Scientist: What stands out on this target is an arginine near the start of its chain: a positive charge at the edge of the site, facing acids on the binder. The target is a DUF4926 domain-containing protein from Candidatus Pacearchaeota, and the binder is a 94-residue minibinder. These are the sequences.
Target: MNTKYKRHQKVKLLQAPDPEDVEYHTENLANEEAAQTTPIEAGMLGEINVILQNGTYHVKILDDKGQELAYAPFDEDSLEAAD
Starting binder: SRSRRILFAIRRKLRKLLDQAEAFQDEIENASANEKEKVLQKVLKNLEIIKKLKKLLGKEAKKFGPNSSLVKRGYALLERVFYVYEDLEEFARQ

In silico complex, binder last:
């Protein structure tokens, strides 16, 4: 499959994802509430995880410490390569 | 509650299945036909697990209100995992 972005590649979000499509990373129930109030916005960093045959990218969205905050799908045009 | 813990455990398992799907994609891209068949069997096994998690989620979801955030997020994740694994099965069969 010939894709613009590769699995594990660092990317930056150009658009916020649909909130309904976001799966926040939670280790326990208490953290779920806190994570659910953190908006996912353009400018945040991510790492490509799964690439679907229709060209959709699933991205691990990273917090300031480089740890997974959330997981969401993106079209190619909603992403750019991160330096 | 026990039902809240079960729903949380289902979501954790579903998220781990997405990590496994990423690994399967890596395997398929460089696989021989024999290796693809081995990955396909693992994908099909995981699809059966996802079906069982769907039934368990449905059973536990009845114990919550229709607007439960925990239930809504559980179903959203389940649907996404199904879609990924169906796509992955198709990819492995090429």
């Amino acid at each position: 499959m010939n894709t613009k972005y590769k699995r594990h590649q660092k990317v930056k979000l150009l658009q916020a994802p649909d909130p309904e499509d976001v799966e926040y990373h939670t280790e326990n129930l208490a953290n779920e509430e806190a994570a659910q109030t953190t908006p996912i916005e353009a400018g945040m960093l991510g790492e490509i995880n799964v690439i679907l045959q229709n060209g959709t990218y699933h991205v691990k969205i990273l917090d300031d410490k480089g740890q997974e905050l959330a997981y969401a799908p993106f079209d190619e045009d909603s992403l750019e390569a991160a330096d | 509650s026990r039902s809240r813990r079960i729903l949380f455990a289902i979501r954790r398992k579903l998220r781990k299945l997405l990590d496994q799907a990423e690994a399967f994609q890596d395997e398929i891209e460089n696989a021989s036909a024999n290796e693809k068949e081995k990955v396909l069997q693992k994908v099909l096994k995981n699809l059966e697990i996802i079906k069982k998690l769907k039934k368990l989620l449905g059973k536990e979801a009845k114990k919550f209100g229709p607007n439960s955030s925990l239930v809504k997020r559980g179903y959203a994740l389940l649907e996404r995992v199904f879609y990924v694994y169906e796509d992955l099965e198709e990819f492995a069969r090429q």

Colleague: That arginine is the target's Arg7, and the binder's Asp26 and Glu29 both form salt bridges with it. They sit on helix 1, which lies against the target together with helix 3. All structures, gains, losses and neutral results here are computed estimates, not measurements.

Scientist: The first design is Lys13Ala/Arg73Ala, one edit on each of those helices. How does it fare?

Colleague: It shows a large predicted loss, so the parent sequence stays. Lys13 has no lasting contact with the target, while Arg73 on helix 3 hydrogen-bonds to the backbone of the target's Val22. Alanine has no polar side chain to replace that bond, which may contribute. The model finds no reliable placement for this design, so its new contacts can't be read, and the two edits aren't separated.

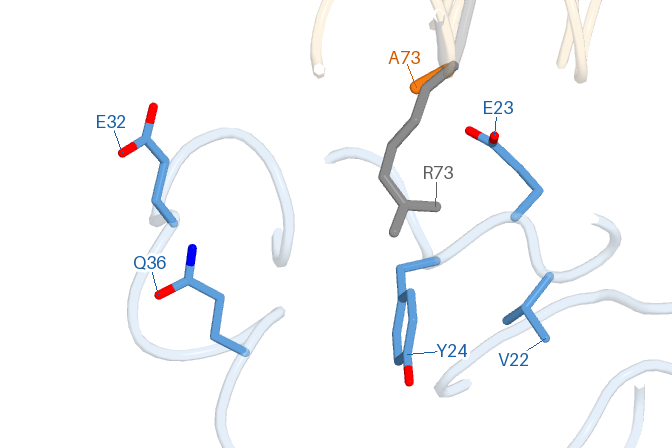
Arg73Ala on the binder, with the old side chain in gray, the new one in orange and target residues including Val22, Glu23 and Glu32 in blue. Throughout, dashed lines are the polar contacts of just the one model drawn; the text counts only contacts that most of the models share.

Scientist: Next is Glu29Gln on helix 1, a single edit.

Colleague: It is predicted to bind more tightly without the edit: the design shows a plain loss and is not kept. Glu29 makes a salt bridge with the target's Arg7, and Gln29 still reaches Arg7 but only through a hydrogen bond. The likely reason is charge, since neutral glutamine can't pair with arginine as an acid does.

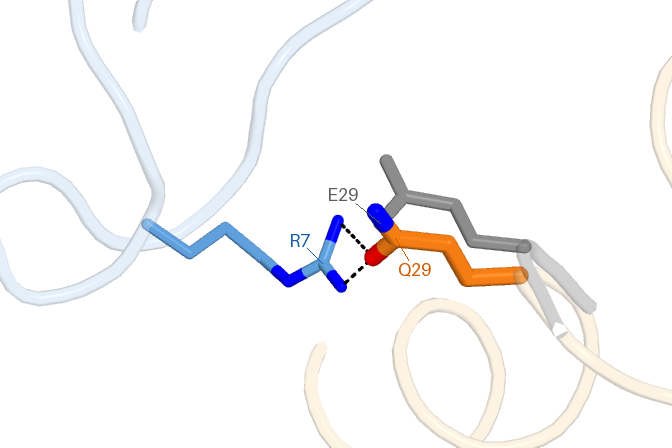
Glu29Gln on the binder beside the target's Arg7.

Scientist: What about Phe8Tyr/Arg11Glu/Asp87Glu?

Colleague: A large predicted loss, and the parent sequence is unchanged. In the parent, Phe8 packs against the target's Glu27, Asn28 and Leu29, Arg11 forms salt bridges with Glu23 and Glu32, and Asp87 hydrogen-bonds to Gln53. The new interface isn't modelled with confidence. Arg11Glu probably hurts, because it turns a positive charge negative in front of two acids, but the three edits can't be told apart.

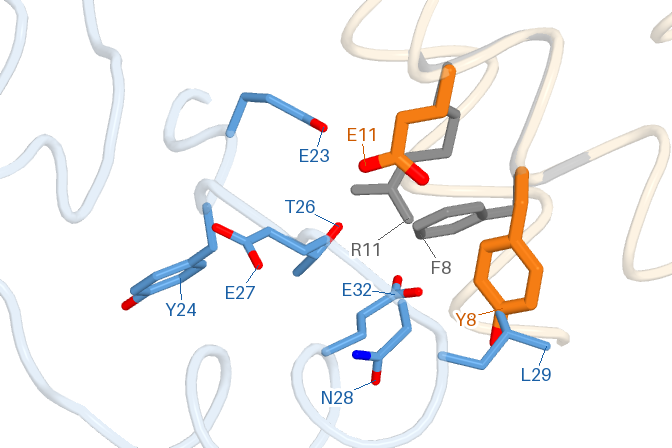
Phe8Tyr and Arg11Glu laid onto the earlier design's placement, near the target's Glu23, Glu27, Leu29 and Glu32.

Scientist: Then Gln25Trp/Asp26His/Arg80Lys.

Colleague: This one is predicted to bind far more weakly, so it is dropped. Gln25 packs on the target's Arg7 and Val50 and bonds to the backbone of Ile51. Asp26 pairs with Arg7, and Arg80, on helix 3, pairs with Asp21 and packs on His58. Losing the acid at 26 may weaken the hold on Arg7. No trustworthy arrangement emerges for the design, so that remains a guess, and the blame can't be divided.

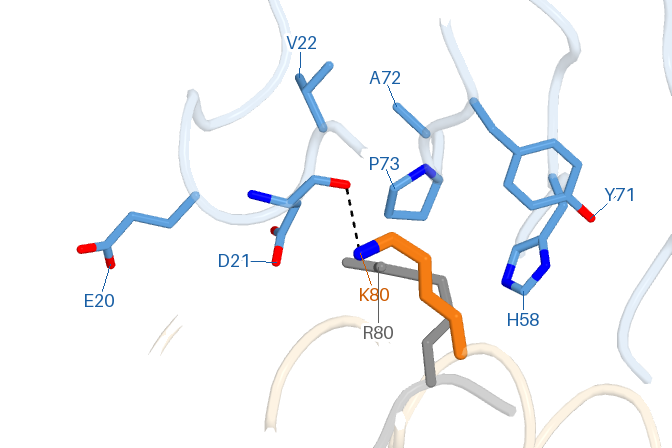
Arg80Lys on the binder, near the target's Asp21, Val22, His58 and Pro73.

Scientist: Phe91Gln, near the end of helix 3?

Colleague: A predicted gain, and Gln91 joins the parent sequence. Phe91 only grazes the target's Gln53, whereas Gln91 packs on it. A polar side chain may simply suit a polar neighbour better. Other contacts shift as well: Glu22 picks up a salt bridge with Lys60, while Asp19 gives up its own with that lysine.

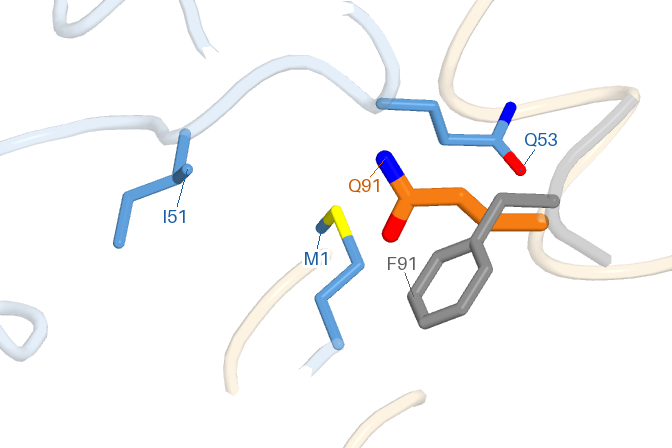
Phe91Gln on the binder, with the target's Met1, Ile51 and Gln53.

Scientist: Now Glu22Val/Glu29Arg, both on helix 1.

Colleague: The pair is predicted to bind more weakly, and the parent sequence stands. Glu22 hydrogen-bonds to the target's His8 and pairs with Lys60, although the acidic Glu47 is close by. Val22 only packs, on Arg7 and Asn49. Glu29 loses its salt bridge with Arg7, and Arg29 holds no steady contact. Like charges at 29 and Arg7 probably count against the design, but the edits come together.

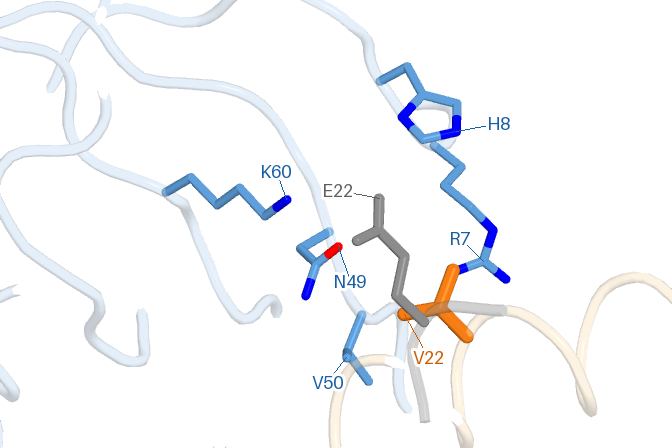
Glu22Val on the binder, near the target's Arg7, His8, Asn49 and Lys60.

Scientist: Does position 22 take an aromatic? The design is Phe8Trp/Glu22Tyr/Arg73His.

Colleague: It shows a large predicted loss and isn't carried forward. The parent has Phe8 packed along Glu27 to Leu29 and against Glu32, Glu22 in its polar contacts with His8 and Lys60, and Arg73 resting on Gln36. None of the replacements is placed reliably. Tyrosine at 22 also removes a negative charge near Lys60, which may matter, but nothing here isolates it.

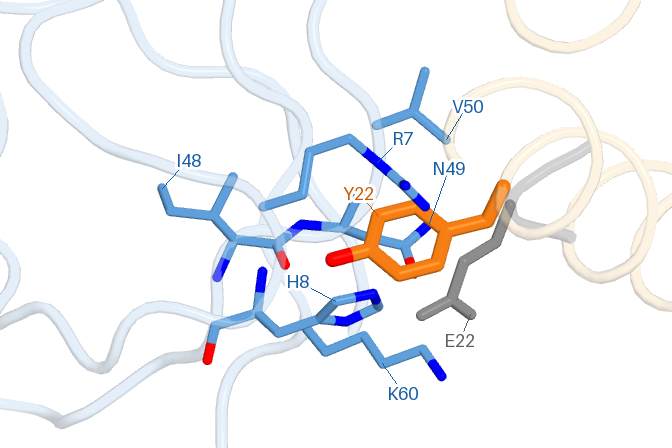
Glu22Tyr laid onto the earlier design's placement, near the target's His8, Asn49, Val50 and Lys60.

Scientist: Leu77Asp is a single edit in the middle of helix 3.

Colleague: On its own it brings a large predicted loss, so Leu77 stays. Leu77 packs on the target's Glu23. Asp77 still touches Glu23, but now sets one negative charge against another, and that repulsion is the likely cause. Arg11 also loses its salt bridge with Glu23, and Phe8 lets go of Glu27 and Asn28. New salt bridges from Arg15 to Glu68 and from Arg80 to Glu23 don't make up for it in the prediction.

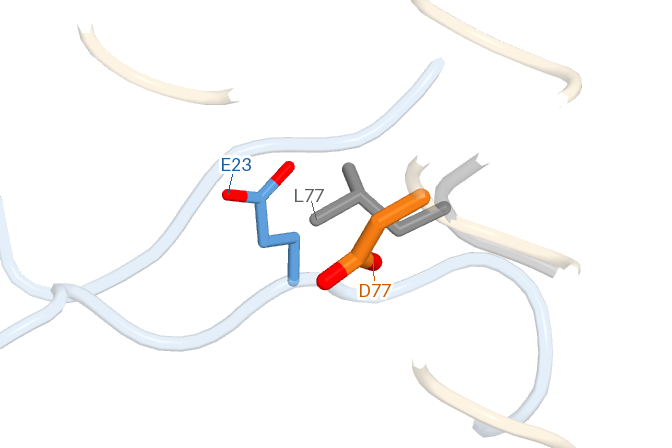
Leu77Asp on the binder, facing the target's Glu23.

Scientist: And Glu22Phe/Glu29Ser?

Colleague: Another large predicted loss, with the parent sequence kept. Phe22 packs on the target's Asn49 and Val50, but the polar contacts Glu22 made with Arg7, His8 and Lys60 are gone. Ser29 hardly reaches Arg7. Two acids disappear from a region that holds Arg7 and Lys60, which is a plausible reason, though the pair can't be split.

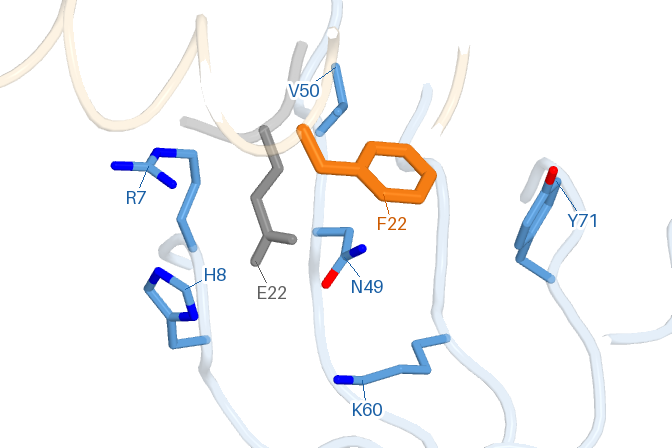
Glu22Phe on the binder, near the target's Arg7, His8, Asn49, Val50 and Lys60.

Scientist: Position 22 again, with 77: Glu22Ser/Leu77Phe.

Colleague: A large predicted gain, and both edits enter the parent sequence. Ser22 gives up the salt bridge with the target's Lys60 but bonds to the backbone of Asn49 and packs on that residue. Phe77 packs on Glu23, as Leu77 did. A small polar side chain may fit beside Asn49 and away from the acidic Glu47. How much each edit contributes is unknown.

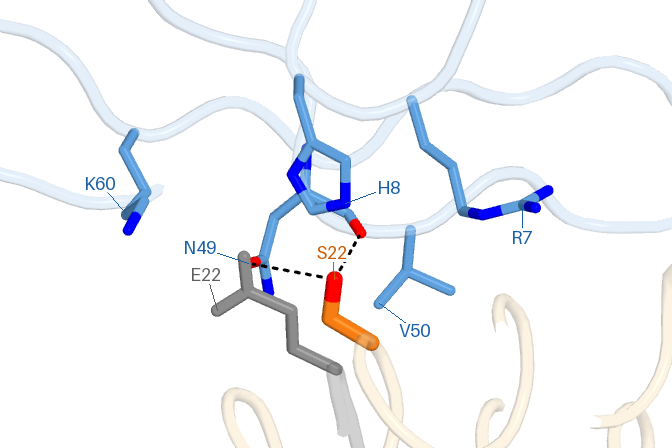
Glu22Ser on the binder, near the target's His8, Asn49, Val50 and Lys60.

Scientist: Next, Arg12Asn/Ala21Leu/Gln25Trp, all on helix 1.

Colleague: It is predicted to bind far more weakly, and the parent sequence holds. Position 12 is marginal before and after. Leu21 gains packing on the target's Val50, which Ala21 hardly met. Trp25 still packs on Arg7 but loses Gln25's bond to the backbone of Ile51, perhaps because tryptophan offers less polar character. Further off, Arg73 loses its salt bridge with Glu32. The edits aren't separated.

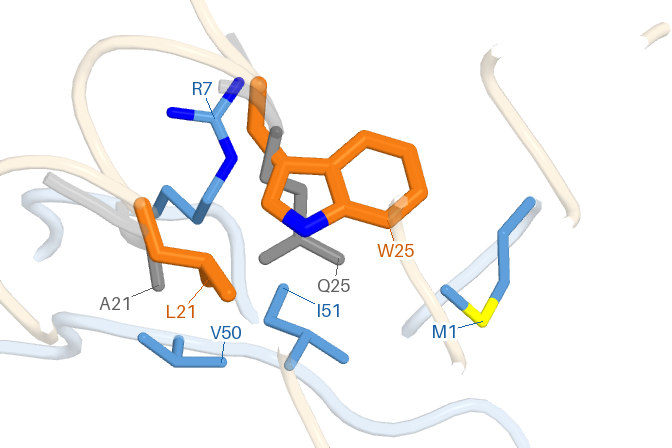
Gln25Trp and Ala21Leu on the binder, near the target's Arg7, Val50 and Ile51.

Scientist: Val84Ile, on helix 3?

Colleague: Essentially neutral in the prediction, so the parent sequence keeps its valine. Val84 packs on the target's Leu52. Ile84 does the same and reaches His58 too, as a slightly larger greasy side chain might. The added contact brings no clear benefit.

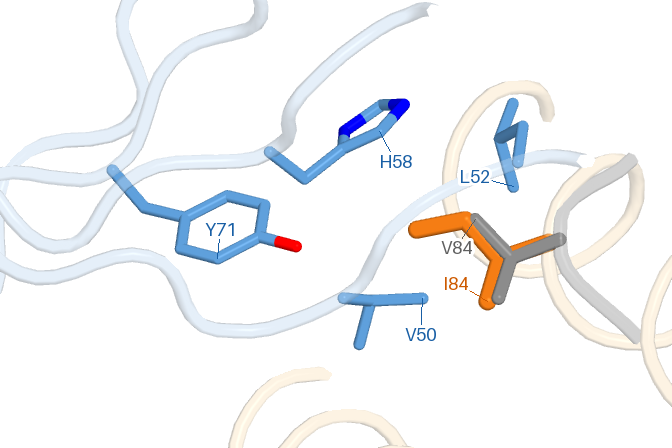
Val84Ile on the binder, near the target's Val50, Leu52 and His58.

Scientist: Glu29Ser/Arg80His/Tyr83Phe touches both helices.

Colleague: This gives a predicted loss and is set aside. Ser29 makes no steady contact where Glu29 paired with the target's Arg7. His80 bonds to Asp21 and packs on Pro73, but Arg80's salt bridge with Asp21 is gone. Phe83 loses Tyr83's packing on Leu52. Weaker charge pairing is the likeliest theme, though no single edit can be blamed.

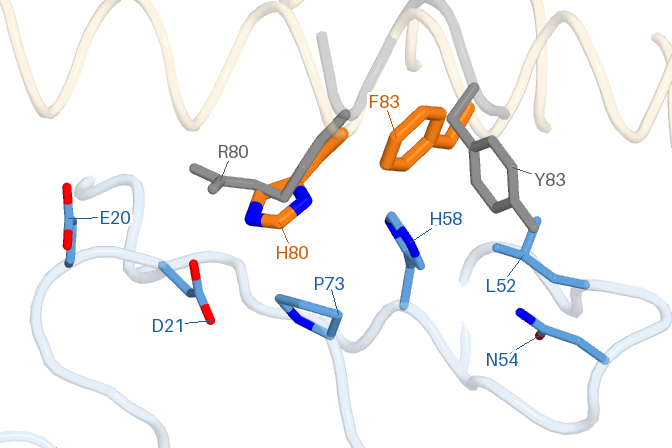
Arg80His and Tyr83Phe on the binder, near the target's Asp21, Leu52, His58 and Pro73.

Scientist: Asp19Tyr, alone on helix 1?

Colleague: No real change is predicted, and the parent sequence stays. Asp19 hardly meets the target's Asn49 and Lys60 in this parent. Tyr19 turns to Glu68 instead, packing on it and hydrogen-bonding to it. Little was held there, so little may have been lost.

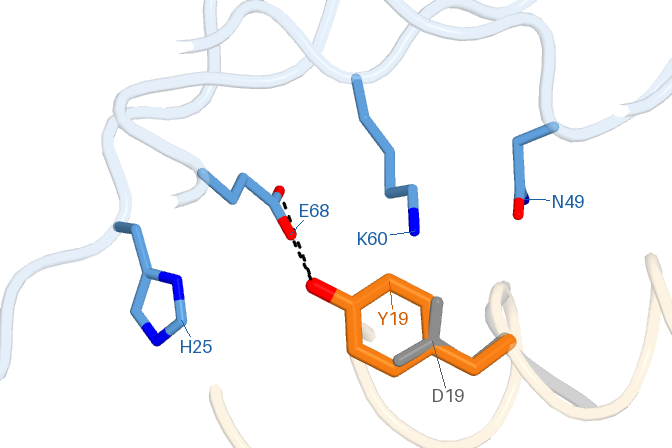
Asp19Tyr on the binder, near the target's Asn49, Lys60 and Glu68.

Scientist: Then Arg4Thr/Phe8Asn/Leu18Val.

Colleague: Also about level with the parent sequence, which is retained. Thr4 bonds to the target's Glu33, where Arg4 made little contact. Asn8 loses most of Phe8's packing on Thr26 through Leu29. Val18 still packs on Tyr71, but the backbone bond from position 18 to Asn49 is gone. Gains and losses may offset each other; the contacts don't settle it.

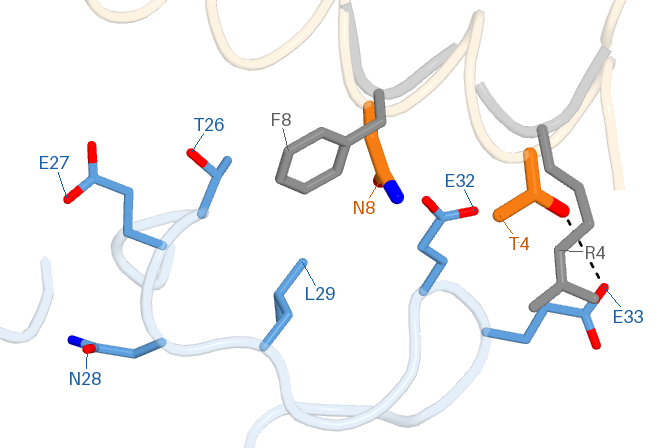
Phe8Asn and Arg4Thr on the binder, near the target's Glu27, Leu29, Glu32 and Glu33.

Scientist: Leu18Met, by itself?

Colleague: Neutral again in the prediction, so Leu18 remains. Met18 keeps the packing on the target's Tyr71 and the backbone bond to Asn49, and adds packing on His58. Both side chains are greasy and similar in size, which fits the lack of change.

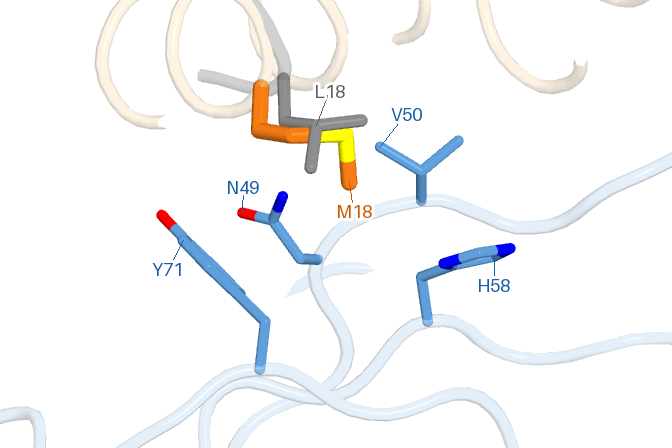
Leu18Met on the binder, near the target's Asn49, His58 and Tyr71.

Scientist: And Lys72Arg/Ala76Ser/Glu90Asp, all on helix 3?

Colleague: A predicted gain, and all three edits are carried forward. Arg72 forms a salt bridge with the target's Glu20, where Lys72 had no steady contact. Position 76 touches nothing lasting before or after, and Asp90 keeps Glu90's hydrogen bond to Gln53. The new charge pair is the most visible candidate, but the edits aren't isolated.

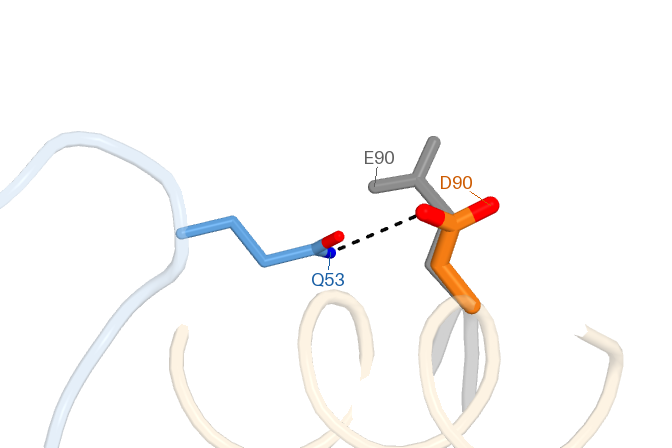
Glu90Asp on the binder, beside the target's Gln53.

Scientist: So which design ends up on top?

Colleague: That last one. It carries Glu22Ser, Lys72Arg, Ala76Ser, Leu77Phe, Glu90Asp and Phe91Gln, and is predicted to bind far more tightly than the start.
Final binder: SRSRRILFAIRRKLRKLLDQASAFQDEIENASANEKEKVLQKVLKNLEIIKKLKKLLGKEAKKFGPNSSLVRRGYSFLERVFYVYEDLEDQARQ

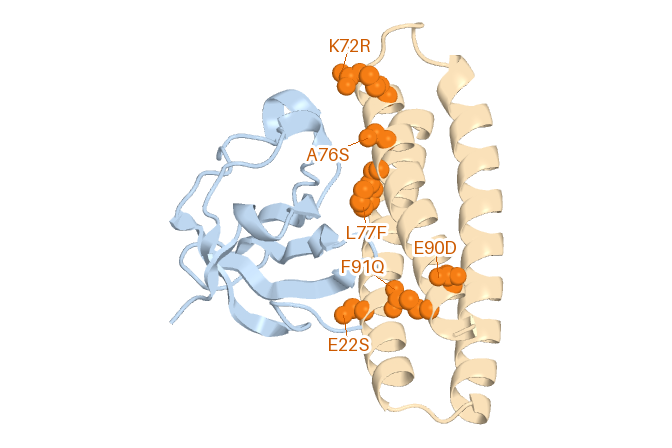
The whole final complex, target in pale blue and binder in pale orange, with the side chains that differ from the start as orange spheres.

Scientist: What does this target want from a binder?

Colleague: The predictions favor acids facing the target's Arg7. Glu29 has the clearest support: glutamine alone costs affinity in the model, and serine or arginine appears only in designs that lose. Asp26 probably plays the same part, but is tested only in a group.

Scientist: And on the acidic side, around Glu20, Asp21, Glu23 and Glu32?

Colleague: Arginines at 11, 72, 73 and 80 suit it, though each is tested only alongside other edits. Position 77 wants a greasy side chain over Glu23. Aspartate there is a large predicted loss by itself, while phenylalanine sits in a winning pair.

Scientist: Position 22?

Colleague: Small and polar looks best beside Asn49. Serine comes with a large gain, while valine, phenylalanine and tyrosine all fall in losing groups. Keep glutamine at 25, since tryptophan loses in both groups that contain it. Near Gln53, polar side chains at 87, 90 and 91 fit, and Phe91Gln shows that alone.

Scientist: Where is there freedom, and what should be avoided?

Colleague: Positions 18, 19 and 84 tolerate the single edits tried. Avoid acids against Glu23, and avoid giving up the charge that holds Arg7. More contact isn't enough by itself: Val84Ile and Leu18Met both add packing without a predicted gain.